This site asks a binder to handle mixed chemistry in a small area. On general stress protein 13 from Lactobacillales, aromatic and aliphatic side chains lie among acidic and basic ones, so a nanobody has to cover greasy surface without stranding a charge or a hydrogen-bonding group. All structures and binding effects here are computed and still await testing in the lab.

Target sequence (possibly one domain of the protein): MKIGDKLKGVITGIKPYGAFVSLENGTTGLIHISEIKTGYIDNIYNTLKVDQDVLVQVVDFDEFTQKASLSLRTLEEEKIKFLIATVSQIVD

Starting nanobody: QVQLQESGGGLVQAGGSLRLSCAASGNTYSTYSAGWYRQAPGKEREFVAAIYRSGRIEYADSVKGRFTISRDNAKNTVYLQMNSLKPEDTAVYYCASIWGEYWGQGTQVTVSS

Backbone model:
């Protein structure tokens, strides 16, 4: 597992500071609240649910503790940039 | 077992600056990824800034451009430089590990008009 890897996982717990994820490779990760989406989040419990399937990107990995820090926001930003580029070509 | 201790809070005029410190003691290898949160009276605790072991940094939108998080690994200390302070920044500021394992007791920051 390395920074930049994209993995599927399931949310197993939610706290005010982030959501815990069981990843498809057996590793446990955390989506920190700062990584859930661009912009403001007023309540993480309204944004994510336990047992929700997610696609996440590794933004940090501690090989010693085997803890993965995960992001939804990086994937959302990537998708938005792709959509903007596609719309610009269509309008021409 | 890790203990986190915040310092550097106080009273400051709007537009002023403060630097908060979060010193870690004990078995501290897990404190490389840390963050700052704050809680104003009658409000929910909110995220302020985070620094990951890799060096990745994230800020809440409300503090971007005004606050800077940094760390000194040799001193096991994470800092929050707060510039251009506003009355809305008044809160108890807490440092914590990213994974929520360890929390400091908080330091009061008060910004007067």

Numbering is sequential along each chain rather than by an antibody scheme. Changes are always in the binder, and each step is compared with the baseline, the best design so far.

## Step 1: CDR2

Y52F, R53S and R56K together are predicted to diminish binding sharply. In the baseline, Y52 rests on target S69, R53 hydrogen-bonds to the backbone of target F61, and R56 forms a salt bridge with target E35. The variant cannot be placed reliably, so its new contacts are unknown.

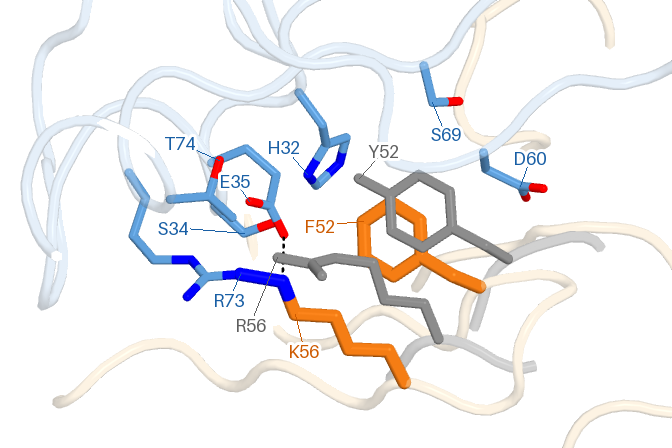
Y52F and R56K near target E35, D60 and S69, with old side chains gray, new ones orange and target residues blue. Dashes in these pictures mark polar contacts in a single prediction; the text goes by what most predictions agree on, which may be fewer bonds.

## Step 2: All three loops

With S33P, S54A and W99S, the modelled interaction gets much weaker, leaving no dependable pose. Proline lacks the hydroxyl that S33 offers target D60. Serine could hardly cover the patch that W99 spans, which includes target F20, G29, L30 and K67. Either loss may matter.

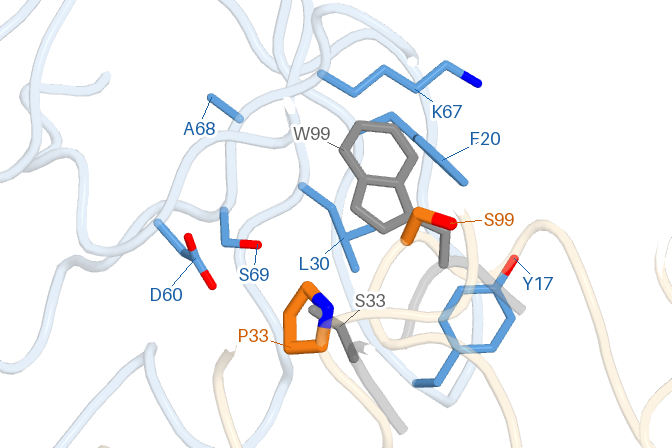
W99S and S33P with target F20, L30, D60 and K67.

## Step 3: CDR1 and CDR2

Y29L with R56L is predicted to diminish binding. Y29 normally lies against target F64. Leucine at 56 might preserve the arginine's contact with target V59, but it cannot pair with target E35. The variant's placement is too uncertain to check this.

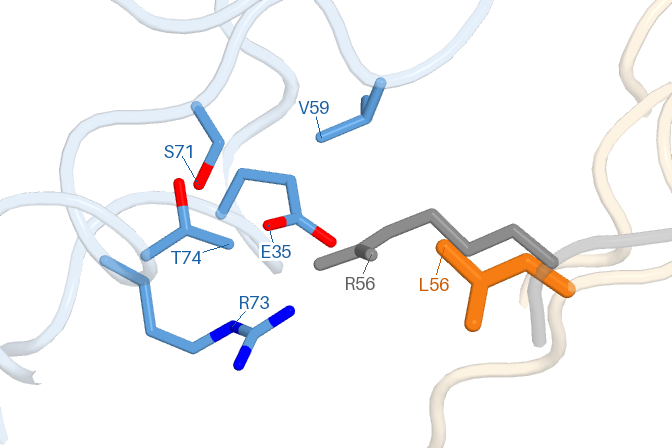
R56L beside target E35, V59 and R73.

## Step 4: CDR1 and CDR2

The modelled interaction weakens greatly with Y29F and R56V, and no trustworthy pose emerges. Phenylalanine retains a ring for target F64, while valine gives up both the reach and the charge of R56. That makes position 56 the likelier culprit, though it is not isolated.

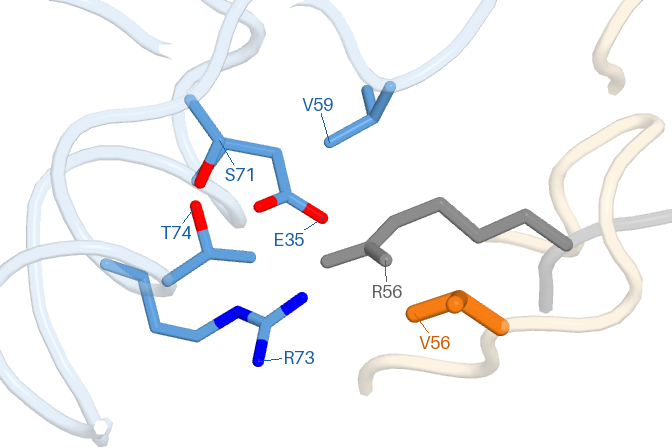
R56V beside target E35, V59 and R73.

## Step 5: CDR2

S54T and R56G bring a large drop in predicted binding, again without a settled pose. S54 only grazes target I3, V59 and D60. Glycine at 56 removes the salt bridge to target E35 and may also loosen the loop.

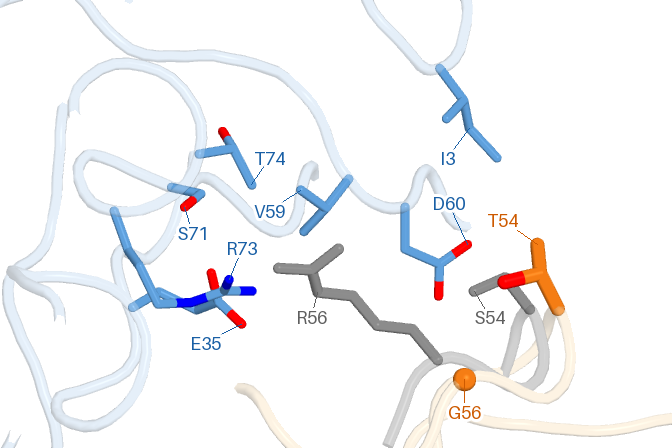
R56G and S54T with target I3, E35, V59 and D60.

## Step 6: CDR2 and CDR3

Combining S54R with W99I makes the modelled interaction weaker. Arginine could in principle reach target D60, but there is no reliable structure to show it. Isoleucine is hydrophobic, yet probably a poor substitute for the broad, flat tryptophan ring over target G29 and L30.

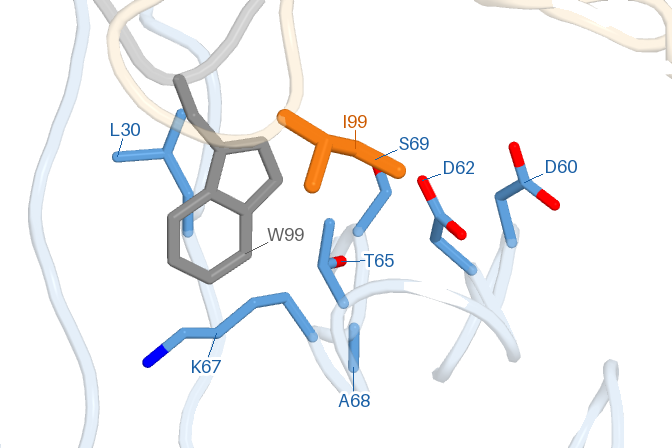
W99I with target L30, K67, A68 and S69.

## Step 7: CDR2 and CDR3

S54H, G100Q and E101Q are predicted to diminish binding severely. Two small residues at the edge of the contact grow larger, and E101 loses the charge that pairs with target K67. With the binder's position unresolved, crowding and the lost salt bridge are both only possibilities.

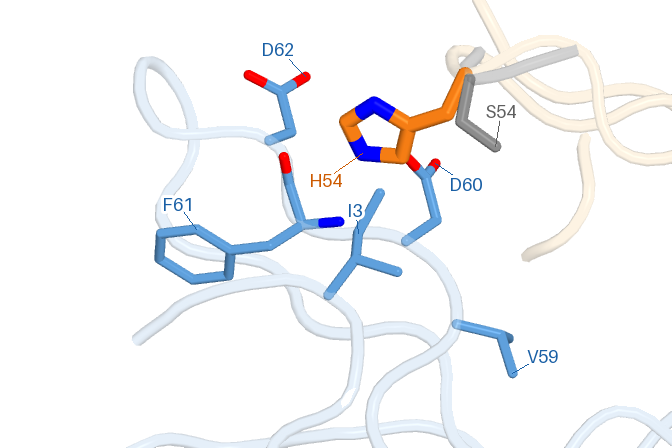
S54H near target I3, V59 and D60, with the variant laid onto the earlier design's pose.

## Step 8: All three loops

Y29V, E58D and I98W leave the modelled interaction far weaker and the pose uncertain. Valine offers target F64 less surface, and aspartate may fall short of the salt bridge that E58 makes with target R73. Tryptophan may be too bulky where I98 meets target H32.

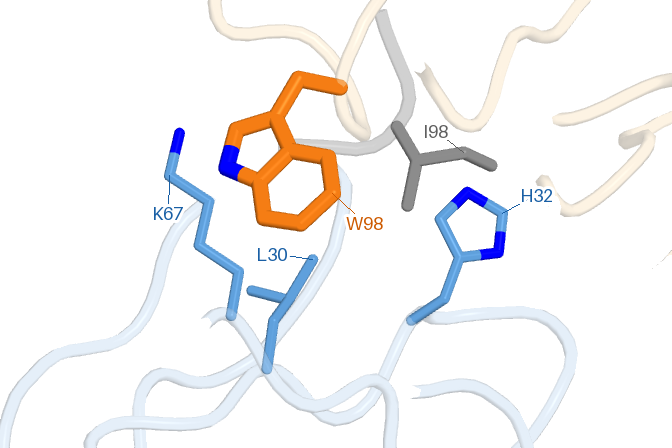
I98W near target L30, H32 and K67, with the variant laid onto the earlier design's pose.

## Step 9: CDR1 and CDR2

Predicted binding falls with Y32R and Y52F. Binder Y32 has no stable contact with the target, and Y52F removes only a hydroxyl from the ring against target S69. The old contacts do not explain the result, and no new ones can be assigned.

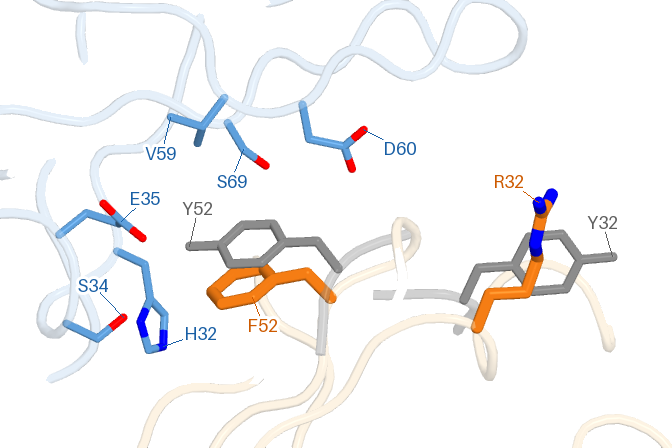
Y52F and Y32R with target H32, D60 and S69.

## Step 10: CDR1 and CDR2

Y29R plus R56K weakens the modelled interaction, with no credible pose. Position 29 trades its ring for a charge beside target F64. Lysine keeps the charge at 56, but may not reproduce the way arginine engages target E35 and V59.

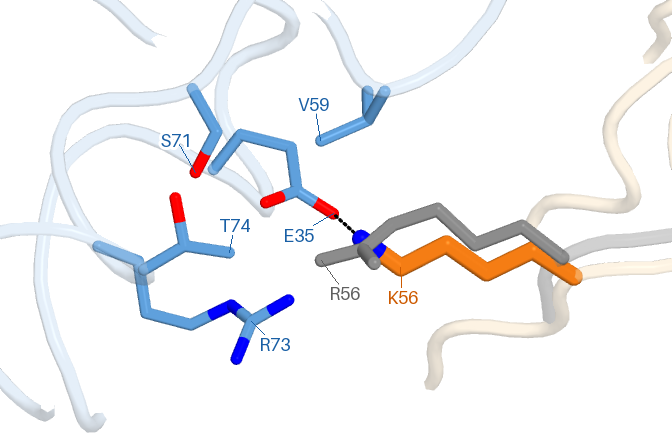
R56K beside target E35, V59 and R73.

## Step 11: CDR2

Y52F and R53Y are predicted to boost binding greatly, and this becomes the baseline. F52 now touches target H32 and D60 as well as S69. Y53 gives up the arginine's bond to the target F61 backbone, lies along target F61, D62 and F64, and hydrogen-bonds to target D60 through its own backbone.

Binder S54 also gains a hydrogen bond to target D60, and framework W103 reaches target Y17. CDR2 seems better seated around the aspartate. Y52F also appeared in two losing variants, so its value may depend on the accompanying changes.

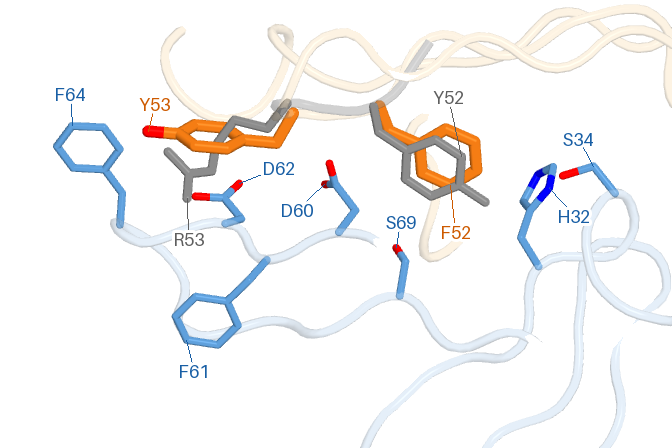
Y52F and R53Y with target H32, D60, F61, D62, F64 and S69.

## Step 12: CDR2

With Y53S, S54N and E58N, the modelled interaction gets stronger, and all three are carried forward. S53 sheds the ring contacts but keeps the backbone bond to target D60 and adds one from its hydroxyl. N54 trades the serine's side-chain bond to target D60 for one to the target V59 backbone. The W103 contact disappears.

E58 had paired with target R73 while sitting close to the like-charged target E35. Neutral N58 hydrogen-bonds to both, and to target S34. An amide, which both donates and accepts, plausibly suits this mixed pocket, though the three changes share the credit.

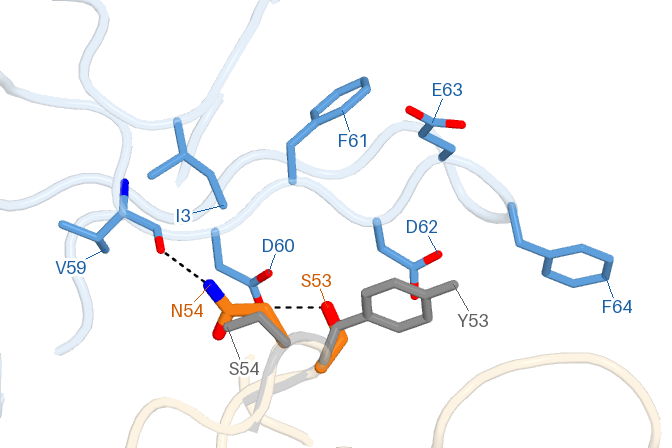
Y53S and S54N with target V59, D60, F61 and F64.

## Step 13: CDR1 and CDR3

Y29G and W99Q are predicted to diminish binding substantially. G29 in the binder no longer reaches target F64. Q99 hydrogen-bonds to target S69 and the A68 backbone but abandons target F20, G29, L30 and K67. Binder F52 and N54 also lose contacts with target D60. The new polar bonds apparently do not repay these losses.

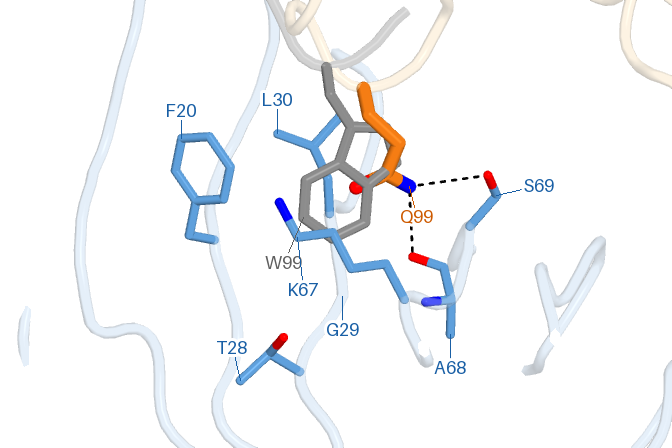
W99Q with target F20, L30, A68 and S69.

## Step 14: CDR2 and CDR3

The modelled interaction becomes much weaker with S53T, N58R and G100Y, and the pose is no longer reliable. Threonine adds a methyl beside target D60, and tyrosine adds bulk near target Y17. Arginine replaces the well-connected N58 and could be repelled by target R73. None is tested separately.

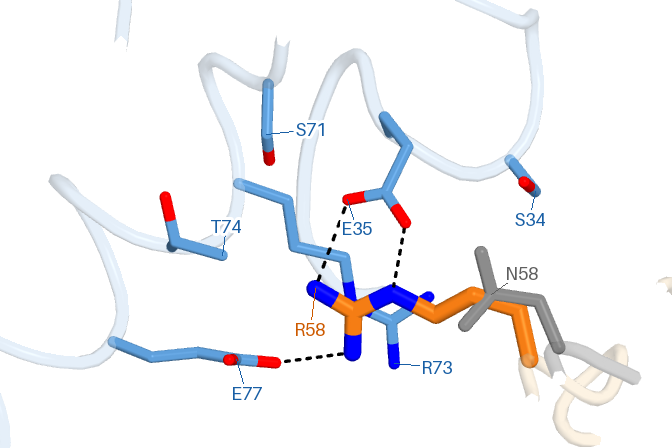
N58R near target S34, E35 and R73.

## Step 15: CDR1 and CDR3

Y32P, A34I and G100F are predicted to boost binding, giving a new baseline. F100 lies against target Y17, which glycine only brushed. Binder D61 regains contact with target G39, while Y37 loses target Y17 and F52 loses target H32.

The aromatic pairing is the most visible explanation, although step 14 lost with a ring at 100 among other changes. Positions 32 and 34 make no steady target contact before or after, but could contribute by shaping the loop.

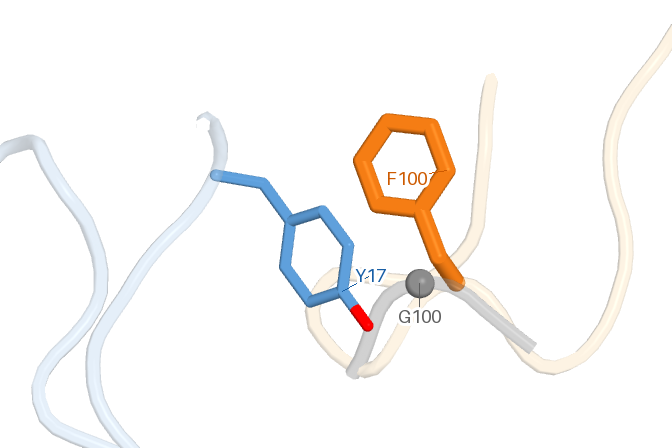
G100F beside target Y17.

## Step 16: CDR2 and CDR3

F52W, W99Y and F100N make the modelled interaction far weaker. W52 extends to target H32 and E35 and hydrogen-bonds to target S69. Y99 bonds to the backbone of target L30 and A68 but uncovers target T28 and G29. N100 still meets target Y17, now without a ring.

Binder N54 loses its backbone bond to target D60. Reduced aromatic coverage and a disturbed CDR2 may outweigh the added contacts.

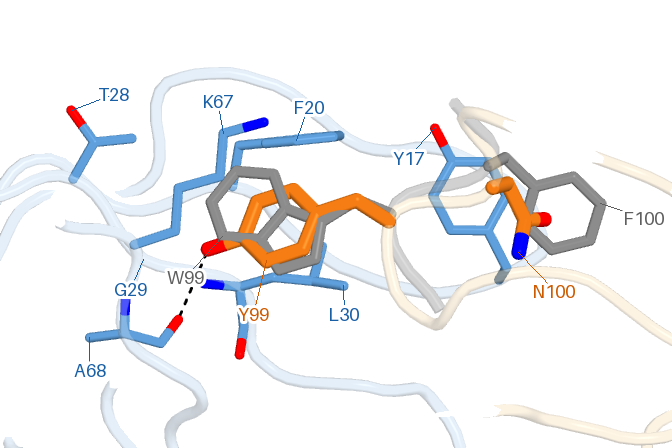
W99Y and F100N with target Y17, T28, G29 and L30.

## Step 17: CDR1

S30L with S33G is predicted to diminish binding markedly. In this baseline, S30 hydrogen-bonds to target D62 and S33 lightly touches target D60. Neither replacement holds a contact, and binder D61 leaves target G39. Small hydroxyl side chains seem to suit this acidic edge, although glycine could also unsettle the loop.

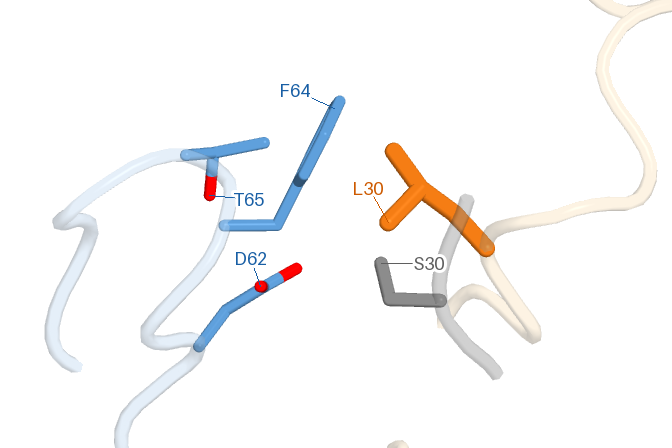
S30L near target D62, F64 and T65.

## Step 18: All three loops

S33R, R56K and W99Q produce a much weaker modelled interaction with no dependable pose. Arginine may not fit where serine approaches target D60, and lysine alters the partner of target E35. Glutamine again removes the ring covering target F20 through to K67.

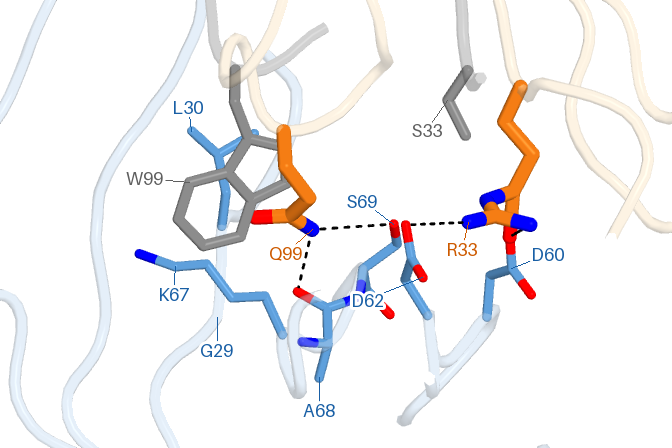
W99Q and S33R with target G29, L30, D60 and K67.

## What this target wants

The best design overall comes from step 15 and carries Y32P, A34I, Y52F, R53S, S54N, E58N and G100F. Its interface is confidently modelled, and it is predicted to bind far more strongly than the start.

Final nanobody: QVQLQESGGGLVQAGGSLRLSCAASGNTYSTPSIGWYRQAPGKEREFVAAIFSNGRINYADSVKGRFTISRDNAKNTVYLQMNSLKPEDTAVYYCASIWFEYWGQGTQVTVSS

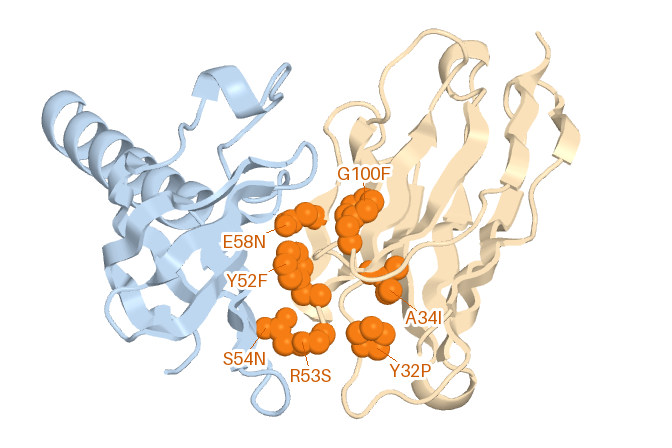
The whole final complex, with the target pale blue, the binder pale orange and side chains that differ from the start as orange spheres.

The predictions favor aromatic cover at several points: binder W99 over target F20, T28, G29, L30 and K67, F100 on target Y17, Y29 on target F64, and F52 on target D60 and S69. Binder Y37, F47 and I98 surround target H32.

For the acidic stretch, they favor compact polar residues, with binder S53 and N54 at target D60 and S30 at target D62. A neutral amide at 58 bridges target S34, E35 and R73, while binder R56 and E101 supply salt bridges to target E35 and K67.

The models argue against replacing Y29, R56 or W99, removing the CDR1 serines, or putting a positive charge at 58. Extra hydrogen bonds at 99 do not rescue variants that give up its coverage. Because every step combines changes, these preferences are inferences about individual positions.